Designing an antibody Fv against Faecalibacterium stage III sporulation protein AB

Target sequence: MSAAALRWAAAALLAVCGFCAGDARRQKLARRRRTLEQTIALLTRLRQEIAYRRTDLGQLYRTLAAEYSPGDSLGRAMKKAECFAGMQPPADLSLEEAACFAVCFGQLGRTDAGRACAQLDYYLRRFGVFLEKAREEERLSASMDRRLGLAAGAILGLLVL

Starting Fv, with the heavy and light chains each numbered sequentially: VH: EVQLVQSGAEVKKPGESLKISCKGSGYTFKYFLIGWVRQMPGKGLEWMGYINPAKGETRYSEKFKVQVTISADKSISTAYLQWSSLKASDTAMYYCARLASFDYVLGEPFVWGQGTLVTVSS VL: DIVMTQTPLSLSVTPGQPASISCRSSQSLLDSNGFTMLHWYLQKPGQSPQLLIYEVSNRASGVPDRFSGSGSGTDFTLKISRVEAEDVGVYYCMQTLQSPPTFGQGTKVEIK

This is the structural model for those sequences.
Amino acid sequence: MSAAALRWAAAALLAVCGFCAGDARRQKLARRRRTLEQTIALLTRLRQEIAYRRTDLGQLYRTLAAEYSPGDSLGRAMKKAECFAGMQPPADLSLEEAACFAVCFGQLGRTDAGRACAQLDYYLRRFGVFLEKAREEERLSASMDRRLGLAAGAILGLLVL
Amino acid sequence: EVQLVQSGAEVKKPGESLKISCKGSGYTFKYFLIGWVRQMPGKGLEWMGYINPAKGETRYSEKFKVQVTISADKSISTAYLQWSSLKASDTAMYYCARLASFDYVLGEPFVWGQGTLVTVSS
Amino acid sequence: DIVMTQTPLSLSVTPGQPASISCRSSQSLLDSNGFTMLHWYLQKPGQSPQLLIYEVSNRASGVPDRFSGSGSGTDFTLKISRVEAEDVGVYYCMQTLQSPPTFGQGTKVEIK
């Protein structure tokens, strides 16, 4: 392989690496969005169970923990804990989202069903706001990070030519 | 149960140093800010400042910026308020409070400690 | 800094009668997400403050239904429908929209 061919191969590799680095950030934001979606789904299910079935929270926790994949951040968090109050916020979440998660689940089981449902409705609205912001960040990042990564890699590739 | 337990009452002389503590339990310490509030005898509540234990960042109100130091030790879930040289005007009740970010809502914006009475007199 | 102004500063109430406390902020307490960052605390004699109402109208856990909050923008009200002996103390409004958080002057509620 000639020296010119090696330089062109190196330049192409740098451009691809730049694109992949930009795409990795997009994937991180997508995981955060997905974790927020699963959290909202979990809270929605909790609200339904408390409002209509008056299920024991300990039994409900064991049932729901079995329904989540250990491949998901929320599923891992549920498998590490024994109850809702002991759940650690998934690592994908921002500091604000993690704090909200900890307060929301930490207060479960302290009140009657009516108040518990009102509190869950409140937190569902809060997580709704977080999800909307995460979707916008993911959308913006997908458009920009891959282009910037490719451009940076291409510039570095041209320098090695 | 979320609790903030403060160190006991202190009686000191002007010029002495003091460090009071606030230990959090029942929650994940690093996800929340810890603030300090002063209440002088018979007066209202005054914000002193806060620490973000996750980042080690502190922010003081201008009134207290050079008078006190706020710190935290995440490994033992404890925040501190300290004076290098106490004055008689520092006689007050001091509360620690857990709070979340100021940009979003939690069900309990402040969770309060029981208070630490500091008396500074000759 | 956001200035919080309470009226009245002192209130004597016959047991069983209603009470109303006003809080006014120097600027709107509405955040960019549509939440209003105004809270009410009660400090009973010899105790630390305890949360009554968060975000204008949401009662904290364990707070009786006789406490209610209302208002928007810059004007807020705490109402006690029937004052009881255990309700004595100093009531504070507090904002958490901006750093530093700030408190009203307090309203001392006493039983006649």
């Amino acid at each position: 392989m000639s020296a010119a061919a090696l330089r062109w191969a190196a330049a192409a590799l740098l451009a691809v690496c730049g694109f992949c680095a930009g795409d990795a950030r997009r994937q991180k934001l997508a995981r955060r969005r997905r974790t927020l979606e699963q959290t909202i789904a979990l809270l929605t299910r909790l609200r339904q169970e408390i409002a209509y079935r008056r299920t024991d929270l300990g039994q409900l926790y064991r049932t729901l923990a079995a329904e989540y994949s250990p491949g998901d951040s929320l599923g891992r968090a549920m498998k590490k804990a024994e109850c809702f109050a002991g759940m650690q916020p998934p690592a994908d979440l921002s500091l604000e989202e993690a704090a909200c998660f900890a307060v929301c689940f930490g207060q479960l089981g302290r009140t009657d069903a009516g108040r518990a449902c009102a509190q869950l409705d409140y937190y569902l609205r809060r997580f709704g706001v977080f999800l909307e912001k995460a979707r916008e960040e993911e959308r913006l990042s997908a458009s920009m990070d891959r282009r910037l990564g490719l451009a940076a890699g291409a510039i570095l590739g041209l320098l090695v030519l | 149960e979320v609790q903030l337990v403060q160190s006991g009452a202190e009686v000191k002389k002007p010029g002495e140093s003091l460090k009071i503590s606030c230990k959090g339990s029942g929650y994940t310490f690093k996800y929340f800010l810890i603030g300090w509030v002063r209440q002088m005898p018979g007066k209202g509540l005054e914000w002193m400042g806060y620490i973000n234990p996750a980042k080690g960042e502190t922010r003081y109100s201008e009134k207290f910026k050079v008078q006190v130091t706020i710190s935290a030790d995440k490994s033992i879930s404890t925040a501190y308020l300290q004076w290098s040289s106490l004055k008689a005007s520092d006689t007050a009740m001091y509360y620690c409070a857990r709070l979340a970010s100021f940009d979003y809502v939690l069900g309990e914006p402040f969770v309060w400690g029981q208070g630490t009475l500091v008396t500074v007199s000759s | 800094d956001i200035v919080m102004t309470q009226t009245p500063l002192s209130l004597s109430v016959t047991p069983g009668q209603p009470a109303s406390i006003s809080c006014r902020s120097s600027q709107s307490l509405l955040d960019s997400n549509g939440f209003t960052m105004l809270h009410w605390y009660l400090q009973k004699p010899g105790q630390s403050p305890q949360l009554l109402i968060y975000e204008v109208s949401n009662r904290a856990s364990g707070v009786p239904d006789r406490f209610s909050g209302s208002g928007s923008g810059t004007d807020f009200t705490l109402k006690i429908s029937r004052v009881e002996a255990e309700d004595v103390g100093v009531y504070y409004c507090m904002q958490t929209l901006q750093s530093p958080p700030t408190f009203g002057q307090g309203t001392k509620v006493e039983i006649k």

All structures and binding outcomes here come from computation, not from measurement.

Will light Tyr54Ser let the binder engage the target more strongly?

Prediction: No, less strongly. This framework tyrosine rests against target Tyr122, and with serine the complex cannot be modelled reliably. Serine is probably too small to replace the contact between the rings. The starting design remains the incumbent, the best so far.

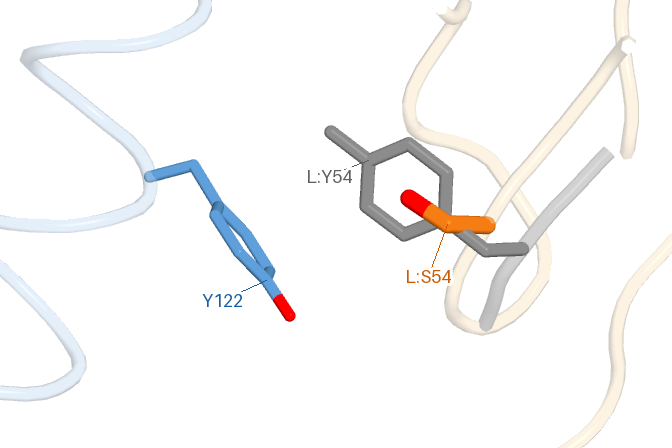
Light Tyr54Ser beside target Tyr122, with the old side chain gray, the new one orange and the target's residues blue. Throughout, dashed lines are the polar contacts of just the one model drawn; the description keeps to bonds found in a majority of the models.

Is light Tyr54Trp affinity-enhancing, affinity-reducing or affinity-neutral?

Prediction: Affinity-neutral. Tryptophan lies against target Tyr122 as tyrosine does. Taken with the serine result, this suggests that an aromatic face is useful here but a larger one adds nothing. Tyrosine stays.

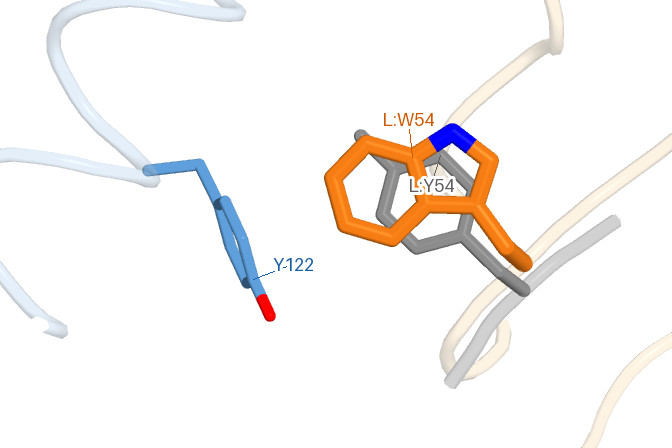
Light Tyr54Trp beside target Tyr122.

Suppose light Phe35Arg were present. Would the Fv become a poorer binder?

Prediction: Yes, a poorer one. In CDR-L1, the phenylalanine contacts target Arg126 and Val129, whereas the variant has no dependable placement. Arginine likely fails because it removes a nonpolar ring and brings positive charge toward target Arg126.

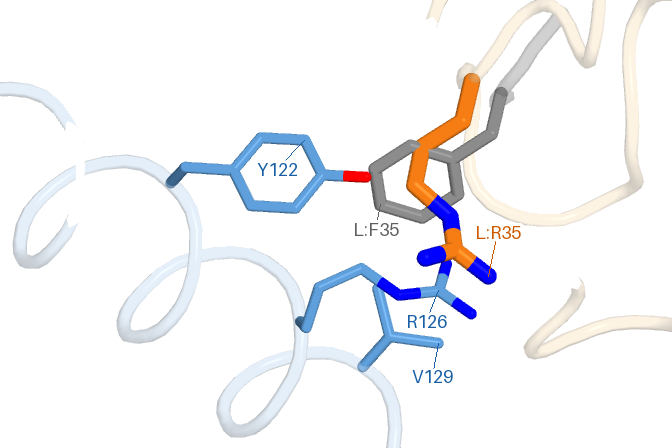
Light Phe35Arg overlaid on the incumbent's pose, with target Tyr122, Arg126 and Val129.

Is the light Arg59Leu variant worth synthesizing if the goal is tighter binding?

Prediction: Yes, likely worth it, with a large gain expected. The CDR-L2 arginine sits close to target Arg115, positive against positive. Leucine removes that repulsion and settles against the same residue. Nearby, the light Ala60 backbone gains a hydrogen bond to target Arg115, and light Ser61 gains one to target Gln119, suggesting that the loop now fits more closely. This variant becomes the incumbent.

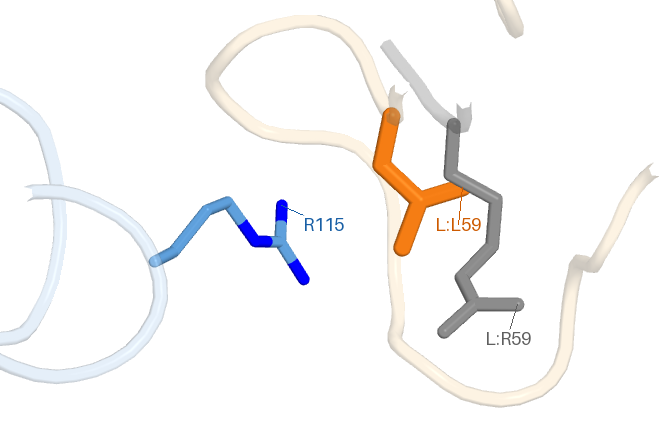
Light Arg59Leu beside target Arg115.

Claim: the heavy Glu108Arg/light Asn33Tyr variant and the incumbent bind about equally. True or false?

Prediction: True, about equally. In CDR-H3, heavy residue 108 only grazes the target with either charge. In CDR-L1, tyrosine keeps the contact with target Val129 but leans on target Lys133 where asparagine made a hydrogen bond. Elsewhere, heavy Phe102 reaches target Cys100 and Phe130, while heavy Thr28 loses its hydrogen bond to target Gln88 and heavy Leu106 leaves target Cys100 and Val103. Gains and losses may cancel, and neither substitution is kept.

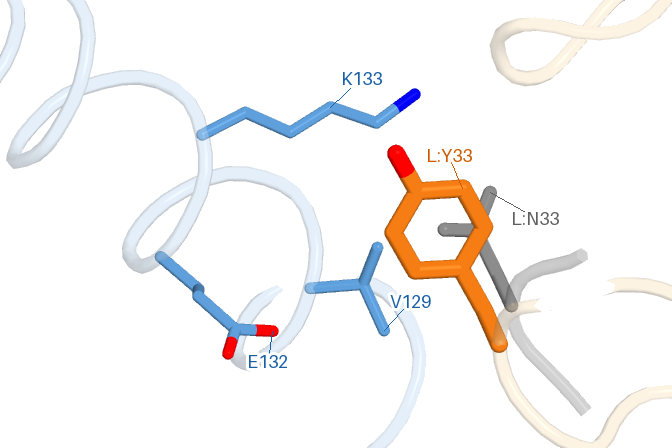
Light Asn33Tyr with target Val129, Glu132 and Lys133.

Will heavy Tyr31Gly let the binder engage the target more strongly?

Prediction: No, far less strongly. This CDR-H1 tyrosine covers a nonpolar patch formed by target Pro89, Leu95, Ala98 and Ala99. The glycine variant yields no trustworthy model of the complex, probably because it leaves the patch bare and may also loosen the loop.

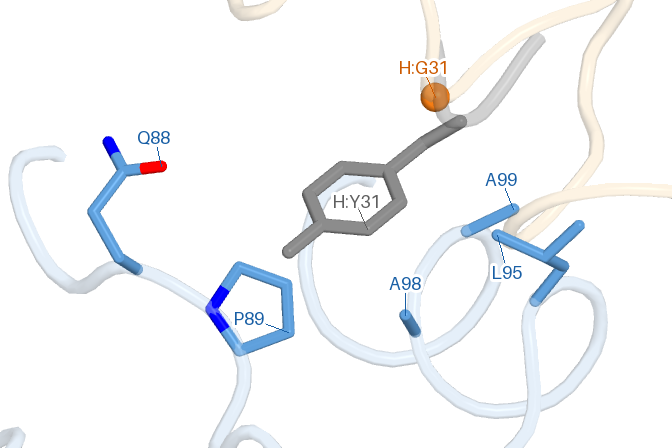
Heavy Tyr31Gly overlaid on the incumbent's pose, with target Pro89, Leu95, Ala98 and Ala99.

Is light Asn33Glu/Phe35Tyr affinity-enhancing, affinity-reducing or affinity-neutral?

Prediction: Strongly affinity-reducing. In the incumbent, light Asn33 touches target Val129 and hydrogen-bonds to target Lys133, while light Phe35 nestles among target Tyr122, Arg125, Arg126 and Val129. How the variant would sit is uncertain. The added hydroxyl may be hard to accommodate, or glutamate may fit poorly despite the nearby lysine, but neither substitution can be blamed alone.

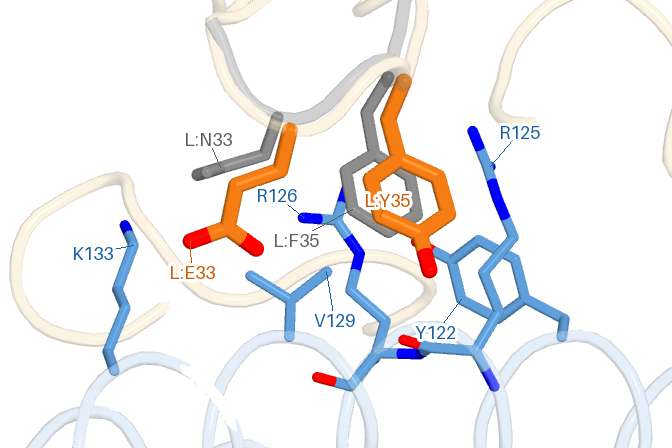
Light Asn33Glu/Phe35Tyr overlaid on the incumbent's pose, with target Tyr122, Arg125, Arg126, Val129 and Lys133.

Suppose light Ser61Arg were present. Would the Fv become a poorer binder?

Prediction: Yes, a poorer one. The CDR-L2 serine's hydrogen bond to target Gln119 gives way to contacts with target Arg110 and Thr111, setting arginine beside arginine. Light Leu59 also leaves target Arg115, and the light Gly34 backbone loses its hydrogen bond to target Arg125. These costs appear to outweigh relief of a repulsion between heavy Asp103 and target Glu96.

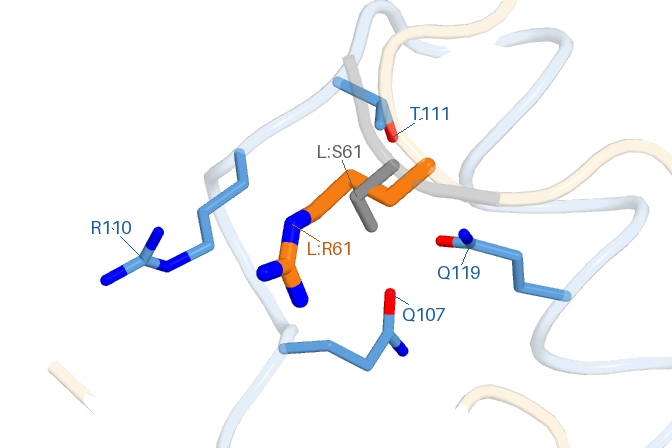
Light Ser61Arg with target Gln107, Arg110, Thr111 and Gln119.

Is the light Glu55Leu variant worth synthesizing for tighter binding?

Prediction: No, it probably binds far worse. This CDR-L2 glutamate lies against target Tyr122, hydrogen-bonds to it and forms a salt bridge with target Arg126. Leucine can make neither polar interaction, which plausibly explains why the variant finds no convincing bound arrangement.

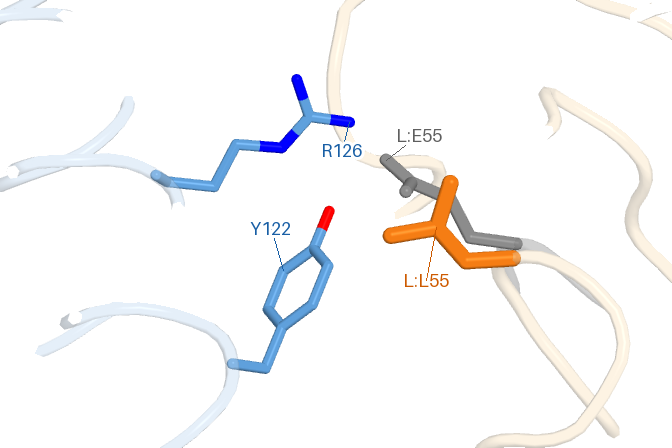
Light Glu55Leu overlaid on the incumbent's pose, with target Tyr122 and Arg126.

Claim: the heavy Lys55Ile variant and the incumbent bind about equally. True or false?

Prediction: False; the variant binds worse. The CDR-H2 lysine merely brushes target Leu95, and isoleucine makes no lasting contact with the target. So small a difference in contacts does not explain the loss.

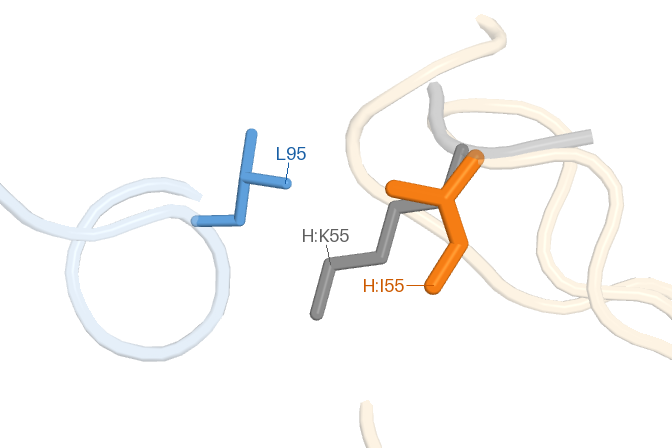
Heavy Lys55Ile with target Leu95.

Will heavy Ser101Arg let the binder engage the target more strongly?

Prediction: No, less strongly. The CDR-H3 serine only skims target Glu96. Arginine makes fuller contact with it, but no salt bridge appears despite the opposite charges. The contacts leave the loss unexplained, though the loop may have little room for a long side chain.

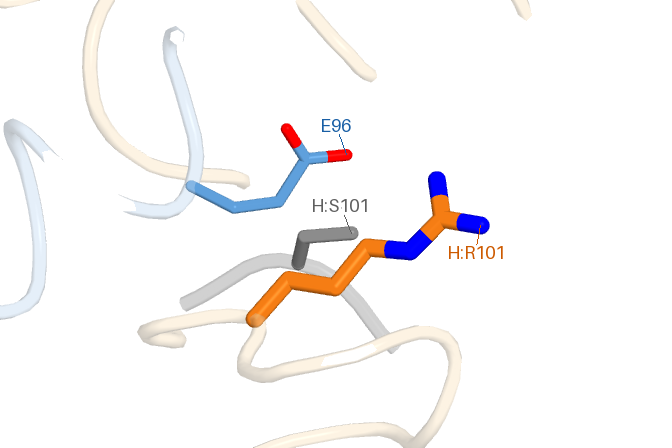
Heavy Ser101Arg beside target Glu96.

Is heavy Phe110Asp affinity-enhancing, affinity-reducing or affinity-neutral?

Prediction: Strongly affinity-enhancing. The CDR-H3 phenylalanine has no persistent target contact, and aspartate scarcely reaches target Val103, so the effect is probably indirect. Heavy Phe102 now meets target Arg126 and Phe130, while heavy Tyr104 leaves target Arg126 and heavy Leu106 leaves target Cys100 and Val103. The loop seems to rearrange, presenting a different ring to the target. This variant becomes the incumbent.

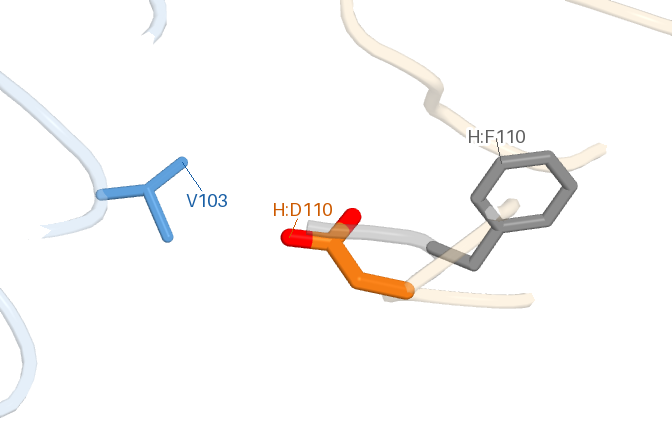
Heavy Phe110Asp with target Val103.

Suppose heavy Ala100Val were present. Would the Fv become a poorer binder?

Prediction: No, about as good as before. Valine turns a glancing CDR-H3 contact with target Ala99 into a fuller one, but the added nonpolar surface apparently brings little net benefit. Alanine stays.

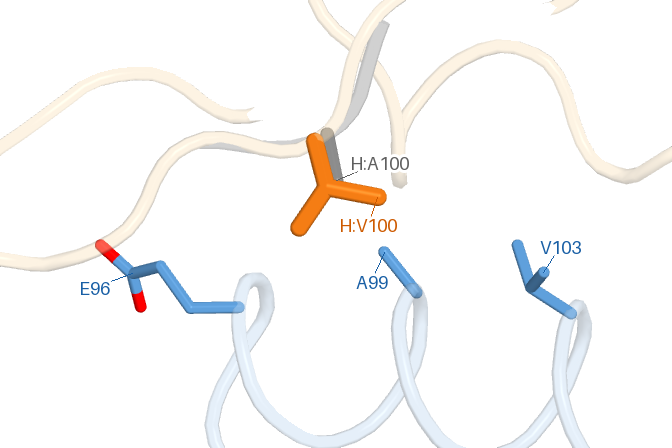
Heavy Ala100Val with target Glu96, Ala99 and Val103.

Is the heavy Leu99Ile/Tyr104Gly variant worth synthesizing for tighter binding?

Prediction: Yes, likely worth it. Neither CDR-H3 residue holds a consistent target contact in the incumbent, and isoleucine adds none. Glycine, however, makes a backbone hydrogen bond to target Glu96, while heavy Phe102 gains contact with target Cys100 and heavy Asp103 with target Lys133. Removing an idle ring may let the backbone approach, although the substitutions are not tested separately. Both pass into the new incumbent.

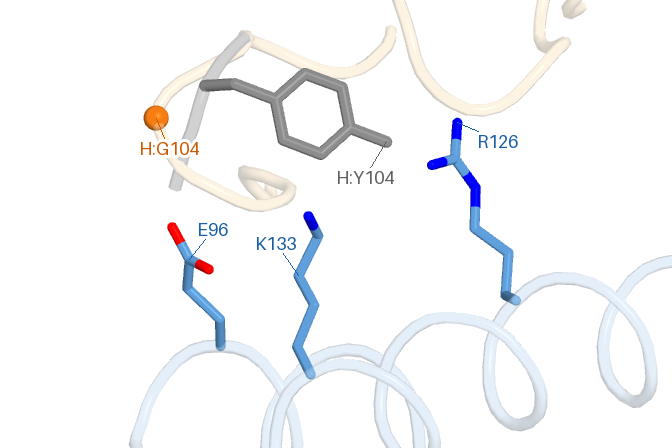
Heavy Tyr104Gly with target Glu96, Arg126 and Lys133.

Claim: the heavy Asp103Tyr variant and the incumbent bind about equally. True or false?

Prediction: True, about equally. Either CDR-H3 residue touches target Lys133 and makes a backbone hydrogen bond to target Glu96. Tyrosine adds contact with target Phe130 but gives up the salt bridge to target Lys133. Heavy Phe102 also leaves target Cys100, and backbone hydrogen bonds from heavy Gly104 to target Glu96 and from light Ala60 to target Arg115 disappear. The new ring contact may offset these losses. Aspartate stays.

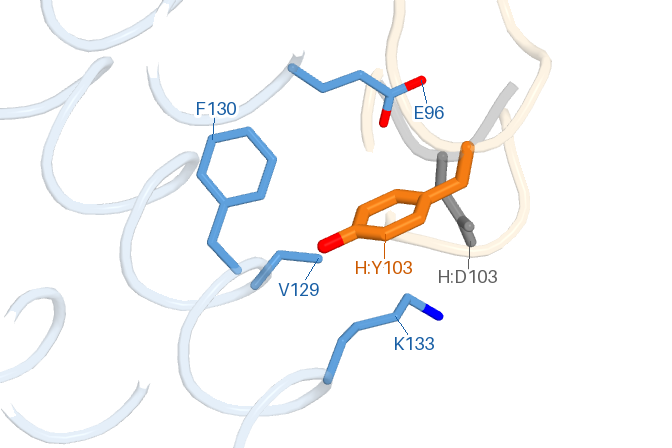
Heavy Asp103Tyr with target Glu96, Val129, Phe130 and Lys133.

The best design overall carries light Arg59Leu and heavy Leu99Ile/Tyr104Gly/Phe110Asp. It is predicted to bind far better than the start, and its interface is modelled with confidence.

Final sequence: VH: EVQLVQSGAEVKKPGESLKISCKGSGYTFKYFLIGWVRQMPGKGLEWMGYINPAKGETRYSEKFKVQVTISADKSISTAYLQWSSLKASDTAMYYCARIASFDGVLGEPDVWGQGTLVTVSS VL: DIVMTQTPLSLSVTPGQPASISCRSSQSLLDSNGFTMLHWYLQKPGQSPQLLIYEVSNLASGVPDRFSGSGSGTDFTLKISRVEAEDVGVYYCMQTLQSPPTFGQGTKVEIK

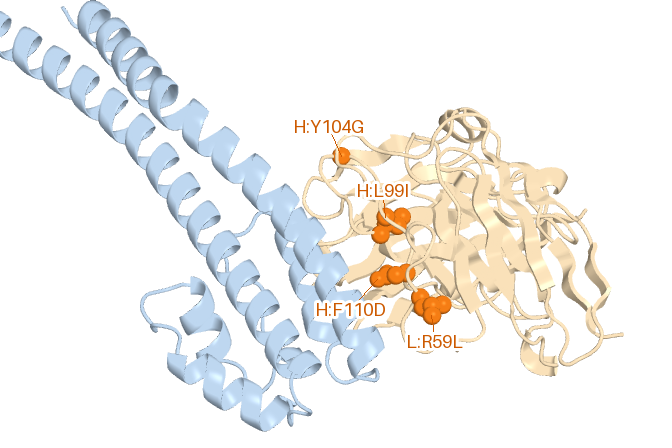
The whole final complex, with the target pale blue, the binder pale orange and the side chains that differ from the start as orange spheres.

On this largely helical site, the predictions favor aromatic side chains at heavy 31, over the patch around target Leu95 and Ala99, and at light 35 and 54, around target Tyr122. Heavy Phe32 adds a ring against target Ala99 and Val103, and heavy Phe102 another against target Cys100, Arg126 and Phe130.

They also favor meeting the target's positive charges with acidic or neutral residues: light Glu55 at target Arg126, light Leu59 and Asp65 at target Arg115, and aspartate or tyrosine at heavy 103 beside target Lys133. Small residues supply hydrogen bonds in the final model, heavy Ser101 and Gly104 to target Glu96 and light Ser61 to target Gln107. Aspartate is preferred to phenylalanine at heavy 110, probably for its effect on loop shape.

The predictions argue against arginine at light 35, 59 or 61 or at heavy 101, against removing the rings at heavy 31 or light 54, and against leucine at light 55, isoleucine at heavy 55 or the light Asn33Glu/Phe35Tyr pair. Extra bulk at light 54 or heavy 100 brings no expected gain.